The target is Gp42 from Mycobacterium avium, possibly a single domain of the protein, and the binder is a 119-residue nanobody.

Target sequence: MCRPTLCWNADNVAMLMEFRDIRNRAALAKAINWPRTTVYRSFNEDWSGRVRMEVLVAMSVTFDVPIGWLVLDPQER

Starting nanobody: EVQLQESGGGLVQAGGSLRLSCAASGRTFGVVYMGWFRQAPGKEREFVAEIRRRDGITYYADSVKGRFTISRDNAKNTVYLQMNSLKPEDTAVYYCAALDLFSEDGSYWGQGTQVTVSS

Folding the sequences together gives this model.
Amino acid sequence: MCRPTLCWNADNVAMLMEFRDIRNRAALAKAINWPRTTVYRSFNEDWSGRVRMEVLVAMSVTFDVPIGWLVLDPQER
Amino acid sequence: EVQLQESGGGLVQAGGSLRLSCAASGRTFGVVYMGWFRQAPGKEREFVAEIRRRDGITYYADSVKGRFTISRDNAKNTVYLQMNSLKPEDTAVYYCAALDLFSEDGSYWGQGTQVTVSS
């Protein structure tokens, strides 16, 4: 359970990863040009986890999706 | 909602070519990617090619690079997959798909079109 911080929308991220043919977190790190250690601290293997702002921005810019689509709304949980 | 309609599948000899079409209709404003996936019997669905809506950047699976070309006609809301130098291992059901920001499931999928490549 993601508390009290902003968390990834794992379902949306997983769908995006499928569309971009990104098979794991190491491939994501390469795609968004961030170190694997930064990505691994933010994402679990199932694309859940706590949002890190630098990763969120990089995801949004790289994949052309809004930041709000990538995250769970804490008010809806 | 987005509706996707594929066409262009069929039977072709190895080395031949086919062109698939996918027309999108409905509320397409939330669509950020359109592309093609394929699924052979007994295998997982795999990515083939896609085009990013905003700027037209294309991406391809390694297995099809240099043989397949994705393109679009924005006036018709249609994407195309030109498949050249076809091989028997390209035999599969080809699905058009769209990543949609407003879809409950995150994406829309066509019904699929069969492509069969004989040796």
């Amino acid at each position: 359970m993601c508390r009290p911080t902003l968390c990834w929308n794992a379902d949306n991220v997983a769908m995006l990863m499928e569309f971009r043919d990104i098979r794991n977190r190491a491939a994501l790190a390469k795609a968004i040009n961030w170190p694997r250690t930064t990505v691994y601290r933010s994402f679990n293997e199932d694309w859940s986890g706590r949002v890190r702002m630098e990763v969120l921005v990089a995801m949004s810019v790289t994949f052309d999706v809004p930041i709000g689509w990538l995250v769970l709304d804490p008010q809806e949980r | 909602e987005v509706q996707l309609q594929e066409s262009g599948g069929g039977l072709v000899q190895a080395g031949g070519s086919l062109r698939l079409s996918c027309a999108a209709s409905g509320r397409t404003f939330g669509v950020v990617y359109m592309g093609w996936f394929r699924q052979a019997p007994g295998k997982e669905r795999e990515f083939v090619a896609e085009i990013r809506r905003r700027d037209g950047i294309t991406y391809y699976a390694d297995s099809v690079k240099g043989r397949f070309t994705i393109s679009r006609d924005n006036a018709k809301n249609t994407v195309y997959l030109q498949m050249n130098s076809l091989k028997p291992e390209d035999t599969a059901v080809y699905y058009c798909a769209a990543l949609d920001l407003f879809s409950e499931d995150g994406s829309y999928w066509g019904q699929g079109t069969q492509v069969t490549v004989s040796s």

The site combines helical residues of the target (Asn12, Met15, Leu16, Glu18, Phe19, Arg20, Thr62, Phe63 and Trp69) with loop residues (Asp21, Asp64, Val65 and Pro66). Numbering runs sequentially along each chain, without an antibody scheme.

Every structure and change in binding described here is computed, not measured. Each round makes one or two swaps in the template, the best nanobody so far, and is judged against it.

## Round 1: R54W

The binder's Arg54, in CDR2, rests against the target's Asp64 and forms a salt bridge with it. Would R54W disrupt binding?

Yes, binding is predicted to be severely disrupted, and the variant cannot be placed reliably on the target. Tryptophan has no positive charge to offer Asp64, which probably explains the loss.

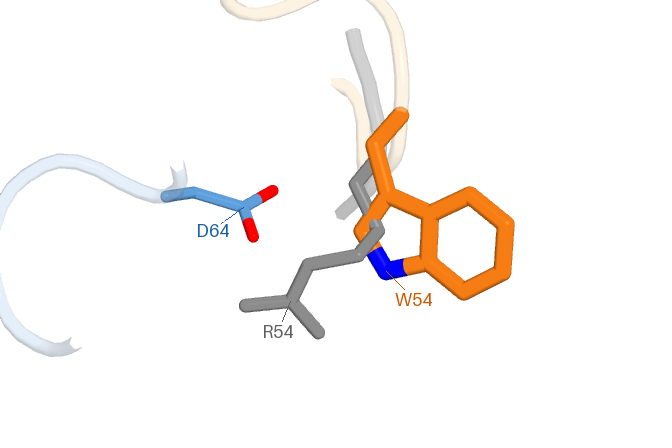
R54W beside the target's Asp64, with the old side chain gray, the new one orange and target residues blue. Here and below, any dashes link polar atoms that lie close in one sampled model; a bond that most other predictions lack is treated as absent in the text.

## Round 2: Y33W and A98V

In the binder's CDR1, Tyr33 lies against the target's Phe19 and Arg20 and hydrogen-bonds to the backbone of Phe63. Ala98, in CDR3, only grazes Phe19. Do Y33W and A98V make this a weaker binder?

Yes, much weaker in the prediction, with no dependable binding pose. Both swaps add bulk near Phe19 and may crowd it, but neither can be blamed individually.

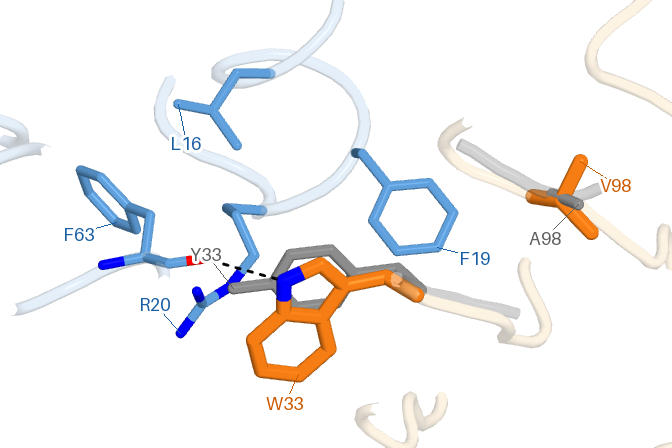
Y33W and A98V with the target's Leu16, Phe19, Arg20 and Phe63.

## Round 3: Y33K

Here the binder's Tyr33 changes alone, with the same contacts to the target's Phe19, Arg20 and Phe63 at stake. May I ask whether Y33K is bad news for binding?

Yes, it is predicted to be very bad news, and the complex becomes uncertain. Lysine lacks both the ring and the hydroxyl that seem to suit this spot, and it may bring positive charge close to Arg20.

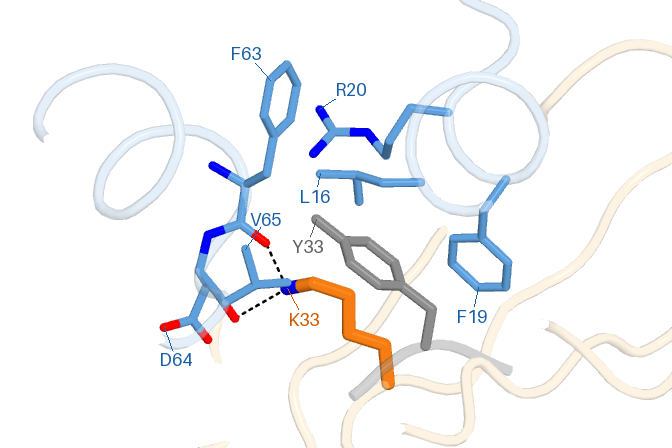
Y33K among the target's Leu16, Phe19, Arg20, Phe63, Asp64 and Val65.

## Round 4: A97V and D105M

In the binder's CDR3, Ala97 sits against the target's Phe19, while Asp105 brushes Met15. Suppose someone swaps in A97V and D105M. Would that be an upgrade?

No, the computed result is a steep downgrade, without a trustworthy pose. Valine may be too large for the space beside Phe19, though the loss of Asp105 could matter as well.

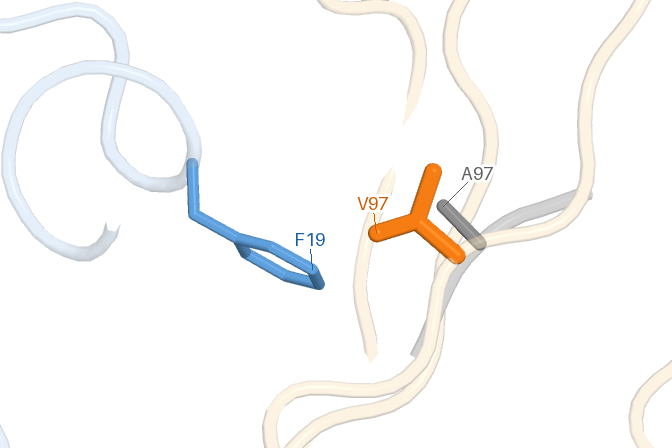
A97V next to the target's Phe19.

## Round 5: Y59S

The binder's Tyr59, in CDR2, leans on the target's Arg20. Can you tell whether Y59S damages the interface?

Yes, predicted binding suffers. Ser59 makes no lasting contact, and the binder's Arg52 also loses its hydrogen bond to the backbone of the target's Thr62. An aromatic ring makes a good surface for an arginine to lie against, and serine is probably too short to replace it.

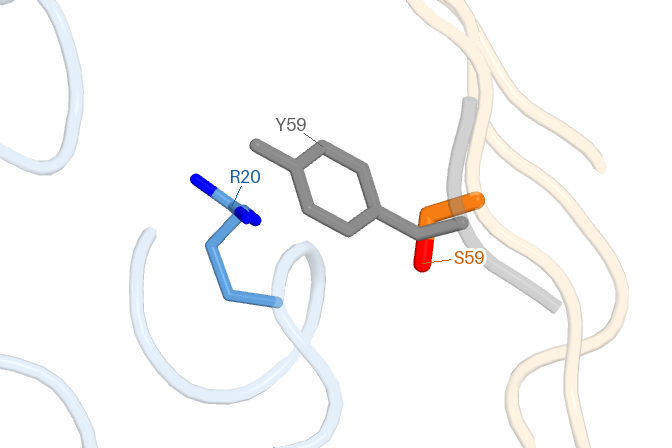
Y59S next to the target's Arg20.

## Round 6: G106F

The binder's Gly106, in CDR3, makes only glancing contact with the target's Met15. Is binding worse or better with G106F?

It is predicted to be far worse, and no convincing pose emerges. There may be no room for a ring here, or the loop may need a backbone shape that glycine adopts more easily.

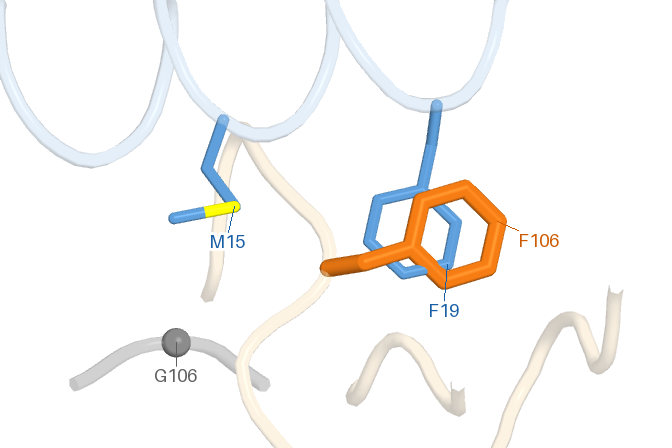
G106F, laid onto the template's pose, with the target's Met15 and Phe19.

## Round 7: A98P

The binder's Ala98 sits near the start of CDR3, just within reach of the target's Phe19. Would A98P disrupt binding?

Yes, the modelled disruption is severe, leaving the binder's position unresolved. So light a contact hardly explains this. Proline restricts the backbone and removes its amide hydrogen, so it may distort the base of the loop.

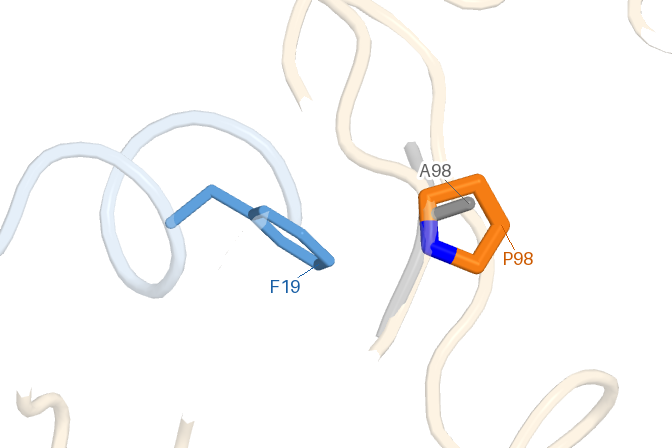
A98P, laid onto the template's pose, beside the target's Phe19.

## Round 8: L99V

The binder's Leu99, in CDR3, nestles among the target's Met15, Phe19 and Trp69. Does L99V make this a weaker binder?

Yes, it is expected to be weaker, and its pose is in doubt. Valine is still hydrophobic, but it is shorter and branches nearer the backbone, so it probably fills this patch less well.

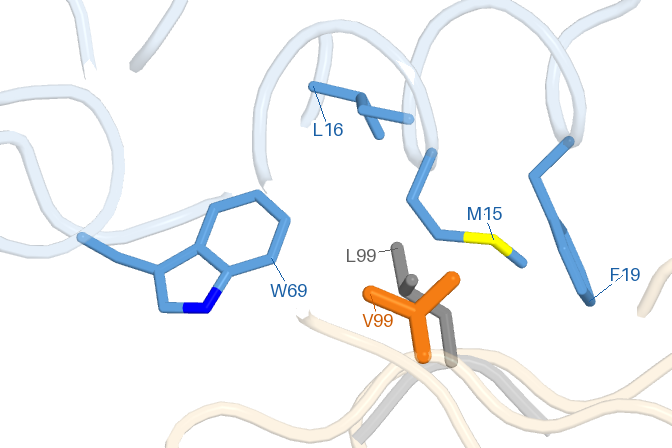
L99V among the target's Met15, Leu16, Phe19 and Trp69.

## Round 9: L99V and L101N

Besides changing the binder's Leu99 again, this round replaces Leu101, which touches the target's Val65, Pro66 and Trp69 and hydrogen-bonds to Trp69 through its backbone. If you don't mind my asking, are L99V and L101N together bad news for binding?

Yes, very bad news by prediction, again without a reliable pose. The drop exceeds that of L99V alone, suggesting that polar asparagine is a poor match for the nonpolar surface under Leu101.

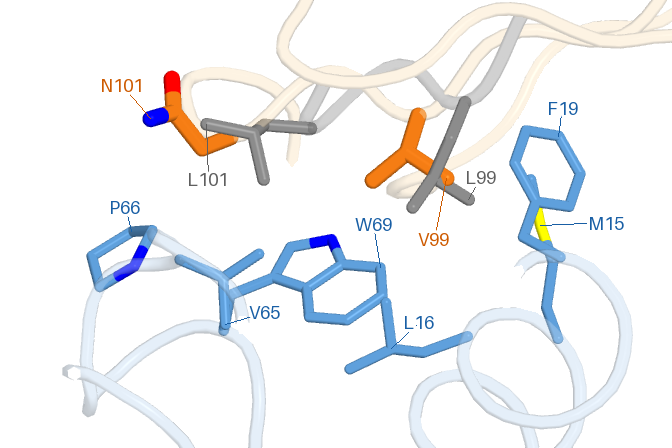
L99V and L101N with the target's Met15, Leu16, Phe19, Val65, Pro66 and Trp69.

## Round 10: S107A

The binder's Ser107, in CDR3, lies against the target's Met15 and Phe19. Suppose someone swaps in S107A. Would that be an upgrade?

Yes, it is a predicted upgrade, and S107A enters the template. Ala107 touches the same residues. The likely benefit is that a hydroxyl, which is costly to bury without a partner, no longer faces these nonpolar side chains.

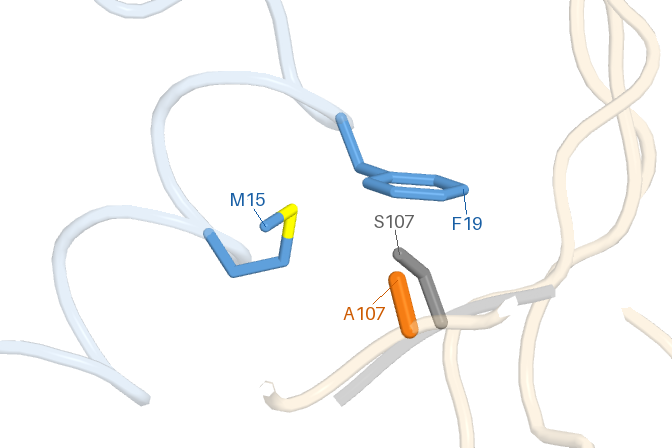
S107A against the target's Met15 and Phe19.

## Round 11: R53W

The binder's Arg53, in CDR2, has no consistent contact with the target. Could you tell me whether R53W damages the interface?

No, it is predicted to benefit binding, and R53W joins S107A in the template. Trp53 makes no regular contact either, so the contacts leave the gain unexplained. An indirect effect on the loop's shape or charge is possible.

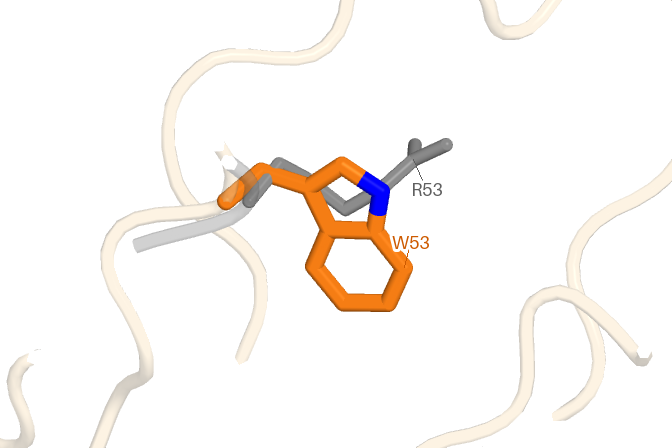
R53W, with no target residue close enough to be drawn.

## Round 12: L101M

In the current template, the binder's Leu101 rests on the target's Pro66 and Trp69. Is binding worse or better with L101M?

It is computed to be much worse. Met101 keeps those contacts and also reaches the target's Val65, so lost contact is not the explanation. Leucine's compact, branched shape may fit better than a flexible methionine.

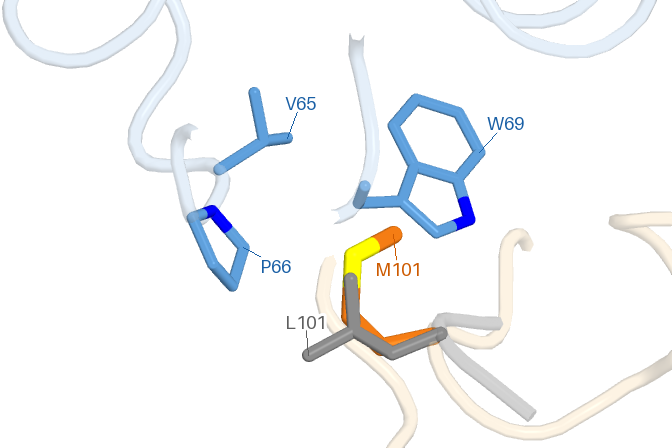
L101M with the target's Val65, Pro66 and Trp69.

## Round 13: Y33F and D100R

The binder's Tyr33 still touches the target's Phe19 and Arg20, and now hydrogen-bonds to Arg20 as well as the Phe63 backbone. Asp100, in CDR3, skims the target's Trp69. Would Y33F with D100R disrupt binding?

Yes, the prediction is a major disruption. Phe33 keeps only its packing against Arg20, and Arg100 finds no stable partner. The binder's Leu101 gains contact with the target's Val65, and its Arg52 no longer sits near the like-charged Arg20, but these shifts do not compensate. The missing hydroxyl is a plausible cause, although the charge reversal at 100 may contribute.

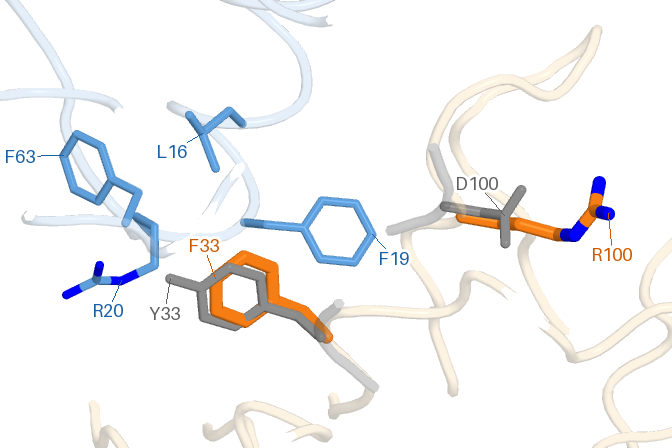
Y33F and D100R with the target's Leu16, Phe19, Arg20 and Phe63.

## Round 14: Y33I and D100W

The same binder residues change: Tyr33, which engages the target's Phe19, Arg20 and Phe63, and Asp100, at the edge of Trp69. Do Y33I and D100W make this a weaker binder?

Yes, a far weaker one in the model, with no credible pose. Isoleucine cannot make tyrosine's side-chain hydrogen bonds, which fits the earlier results at 33, but the effect of Trp100 cannot be separated out.

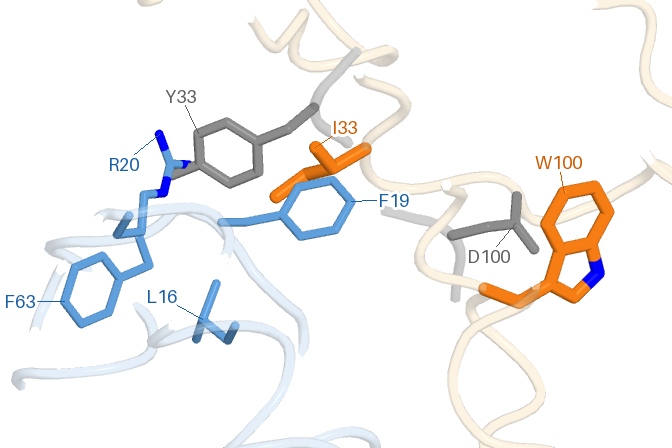
Y33I and D100W with the target's Leu16, Phe19, Arg20 and Phe63.

## Round 15: V32I and L99P

The binder's Val32, in CDR1, touches the target's Val65, while Leu99 now contacts Met15, Leu16, Phe19 and Trp69. May I ask whether V32I with L99P is bad news for binding?

Yes, the predicted news is very bad, and the binder has no well-defined placement. Proline, like valine, probably falls short of leucine's reach, and it may also bend CDR3. The part played by V32I is unknown.

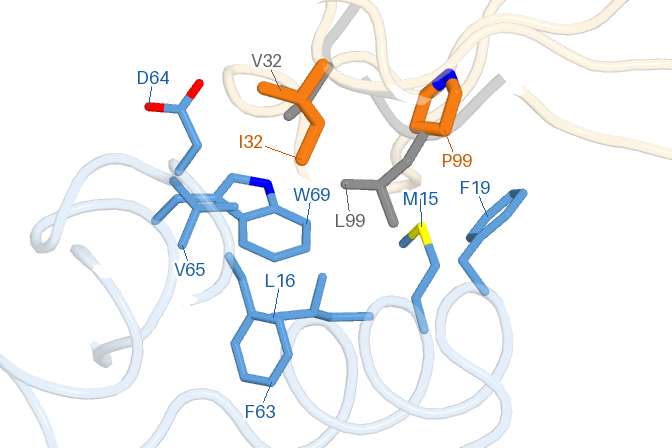
L99P and V32I with the target's Met15, Leu16, Phe19, Phe63, Asp64, Val65 and Trp69.

## Round 16: F29S and E50D

The binder's Phe29, in CDR1, makes no sustained contact with the target, while Glu50, in CDR2, forms a salt bridge with the target's Arg20. Suppose someone swaps in F29S and E50D. Would that be an upgrade?

Yes, the pair is a predicted upgrade, and both enter the template. Ser29 stays off the interface, and Asp50 keeps the salt bridge. The binder's framework residues Phe47 and Trp109 gain contact with the target's Phe19 and Met15, respectively.

Meanwhile, the binder's Tyr33 loses its hydrogen bond to Arg20, and its Arg52 loses both the bond to the target's Thr62 backbone and its unfavorable closeness to Arg20. The shorter acid may let the surfaces settle together differently, but neither swap is tested alone.

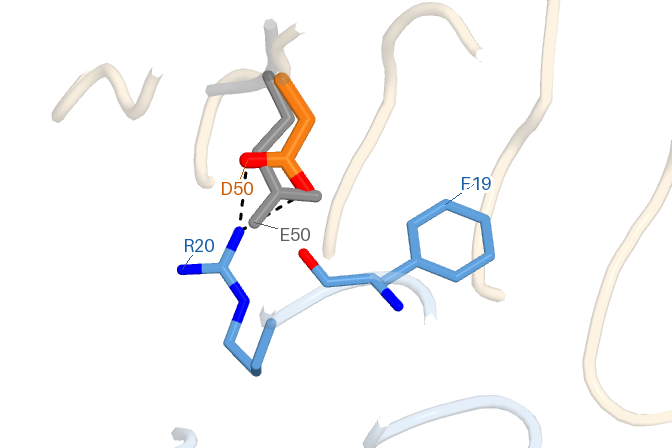
E50D with the target's Phe19 and Arg20.

## What this target wants

The best design carries F29S, E50D, R53W and S107A. It is predicted to bind far better than the starting nanobody, and its interface is modelled with confidence.

Final nanobody: EVQLQESGGGLVQAGGSLRLSCAASGRTSGVVYMGWFRQAPGKEREFVADIRWRDGITYYADSVKGRFTISRDNAKNTVYLQMNSLKPEDTAVYYCAALDLFSEDGAYWGQGTQVTVSS

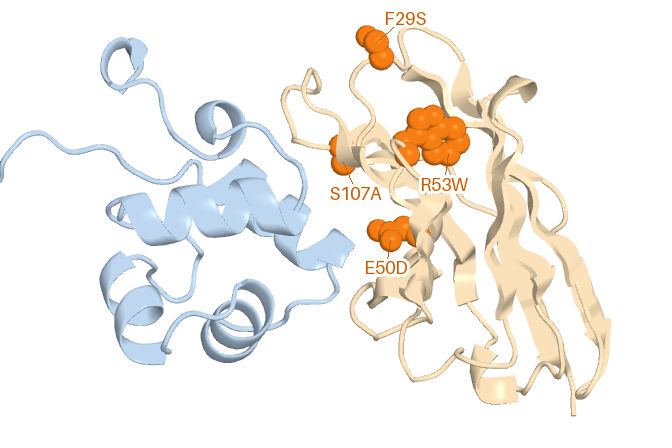
The whole final complex, with the target pale blue, the binder pale orange and side chains that differ from the start as orange spheres.

The predictions favor close-fitting nonpolar side chains over the target's Met15, Leu16, Phe19 and Trp69. On the binder, that means leucine at 99 and 101, alanine at 107, and probably small residues at 97, 98 and 106. Framework residues Phe37, Phe47 and Trp109 complete this surface, though none is varied here.

Around that patch, the favored design pairs opposite charges: the binder's Arg54 with the target's Asp64, Asp50 with Arg20, and the untested Arg45 with Glu18. Tyrosine is preferred at 33, where it covers Phe19 and Arg20 and bonds to the Phe63 backbone, and at 59, beside Arg20. Trp53 is favored too, without any evident contact.

The predictions argue against replacing Tyr33, removing the charge at 54, shrinking Tyr59, exchanging either leucine even for a similar residue, and putting proline or extra bulk at the CDR3 positions tried near Met15 and Phe19.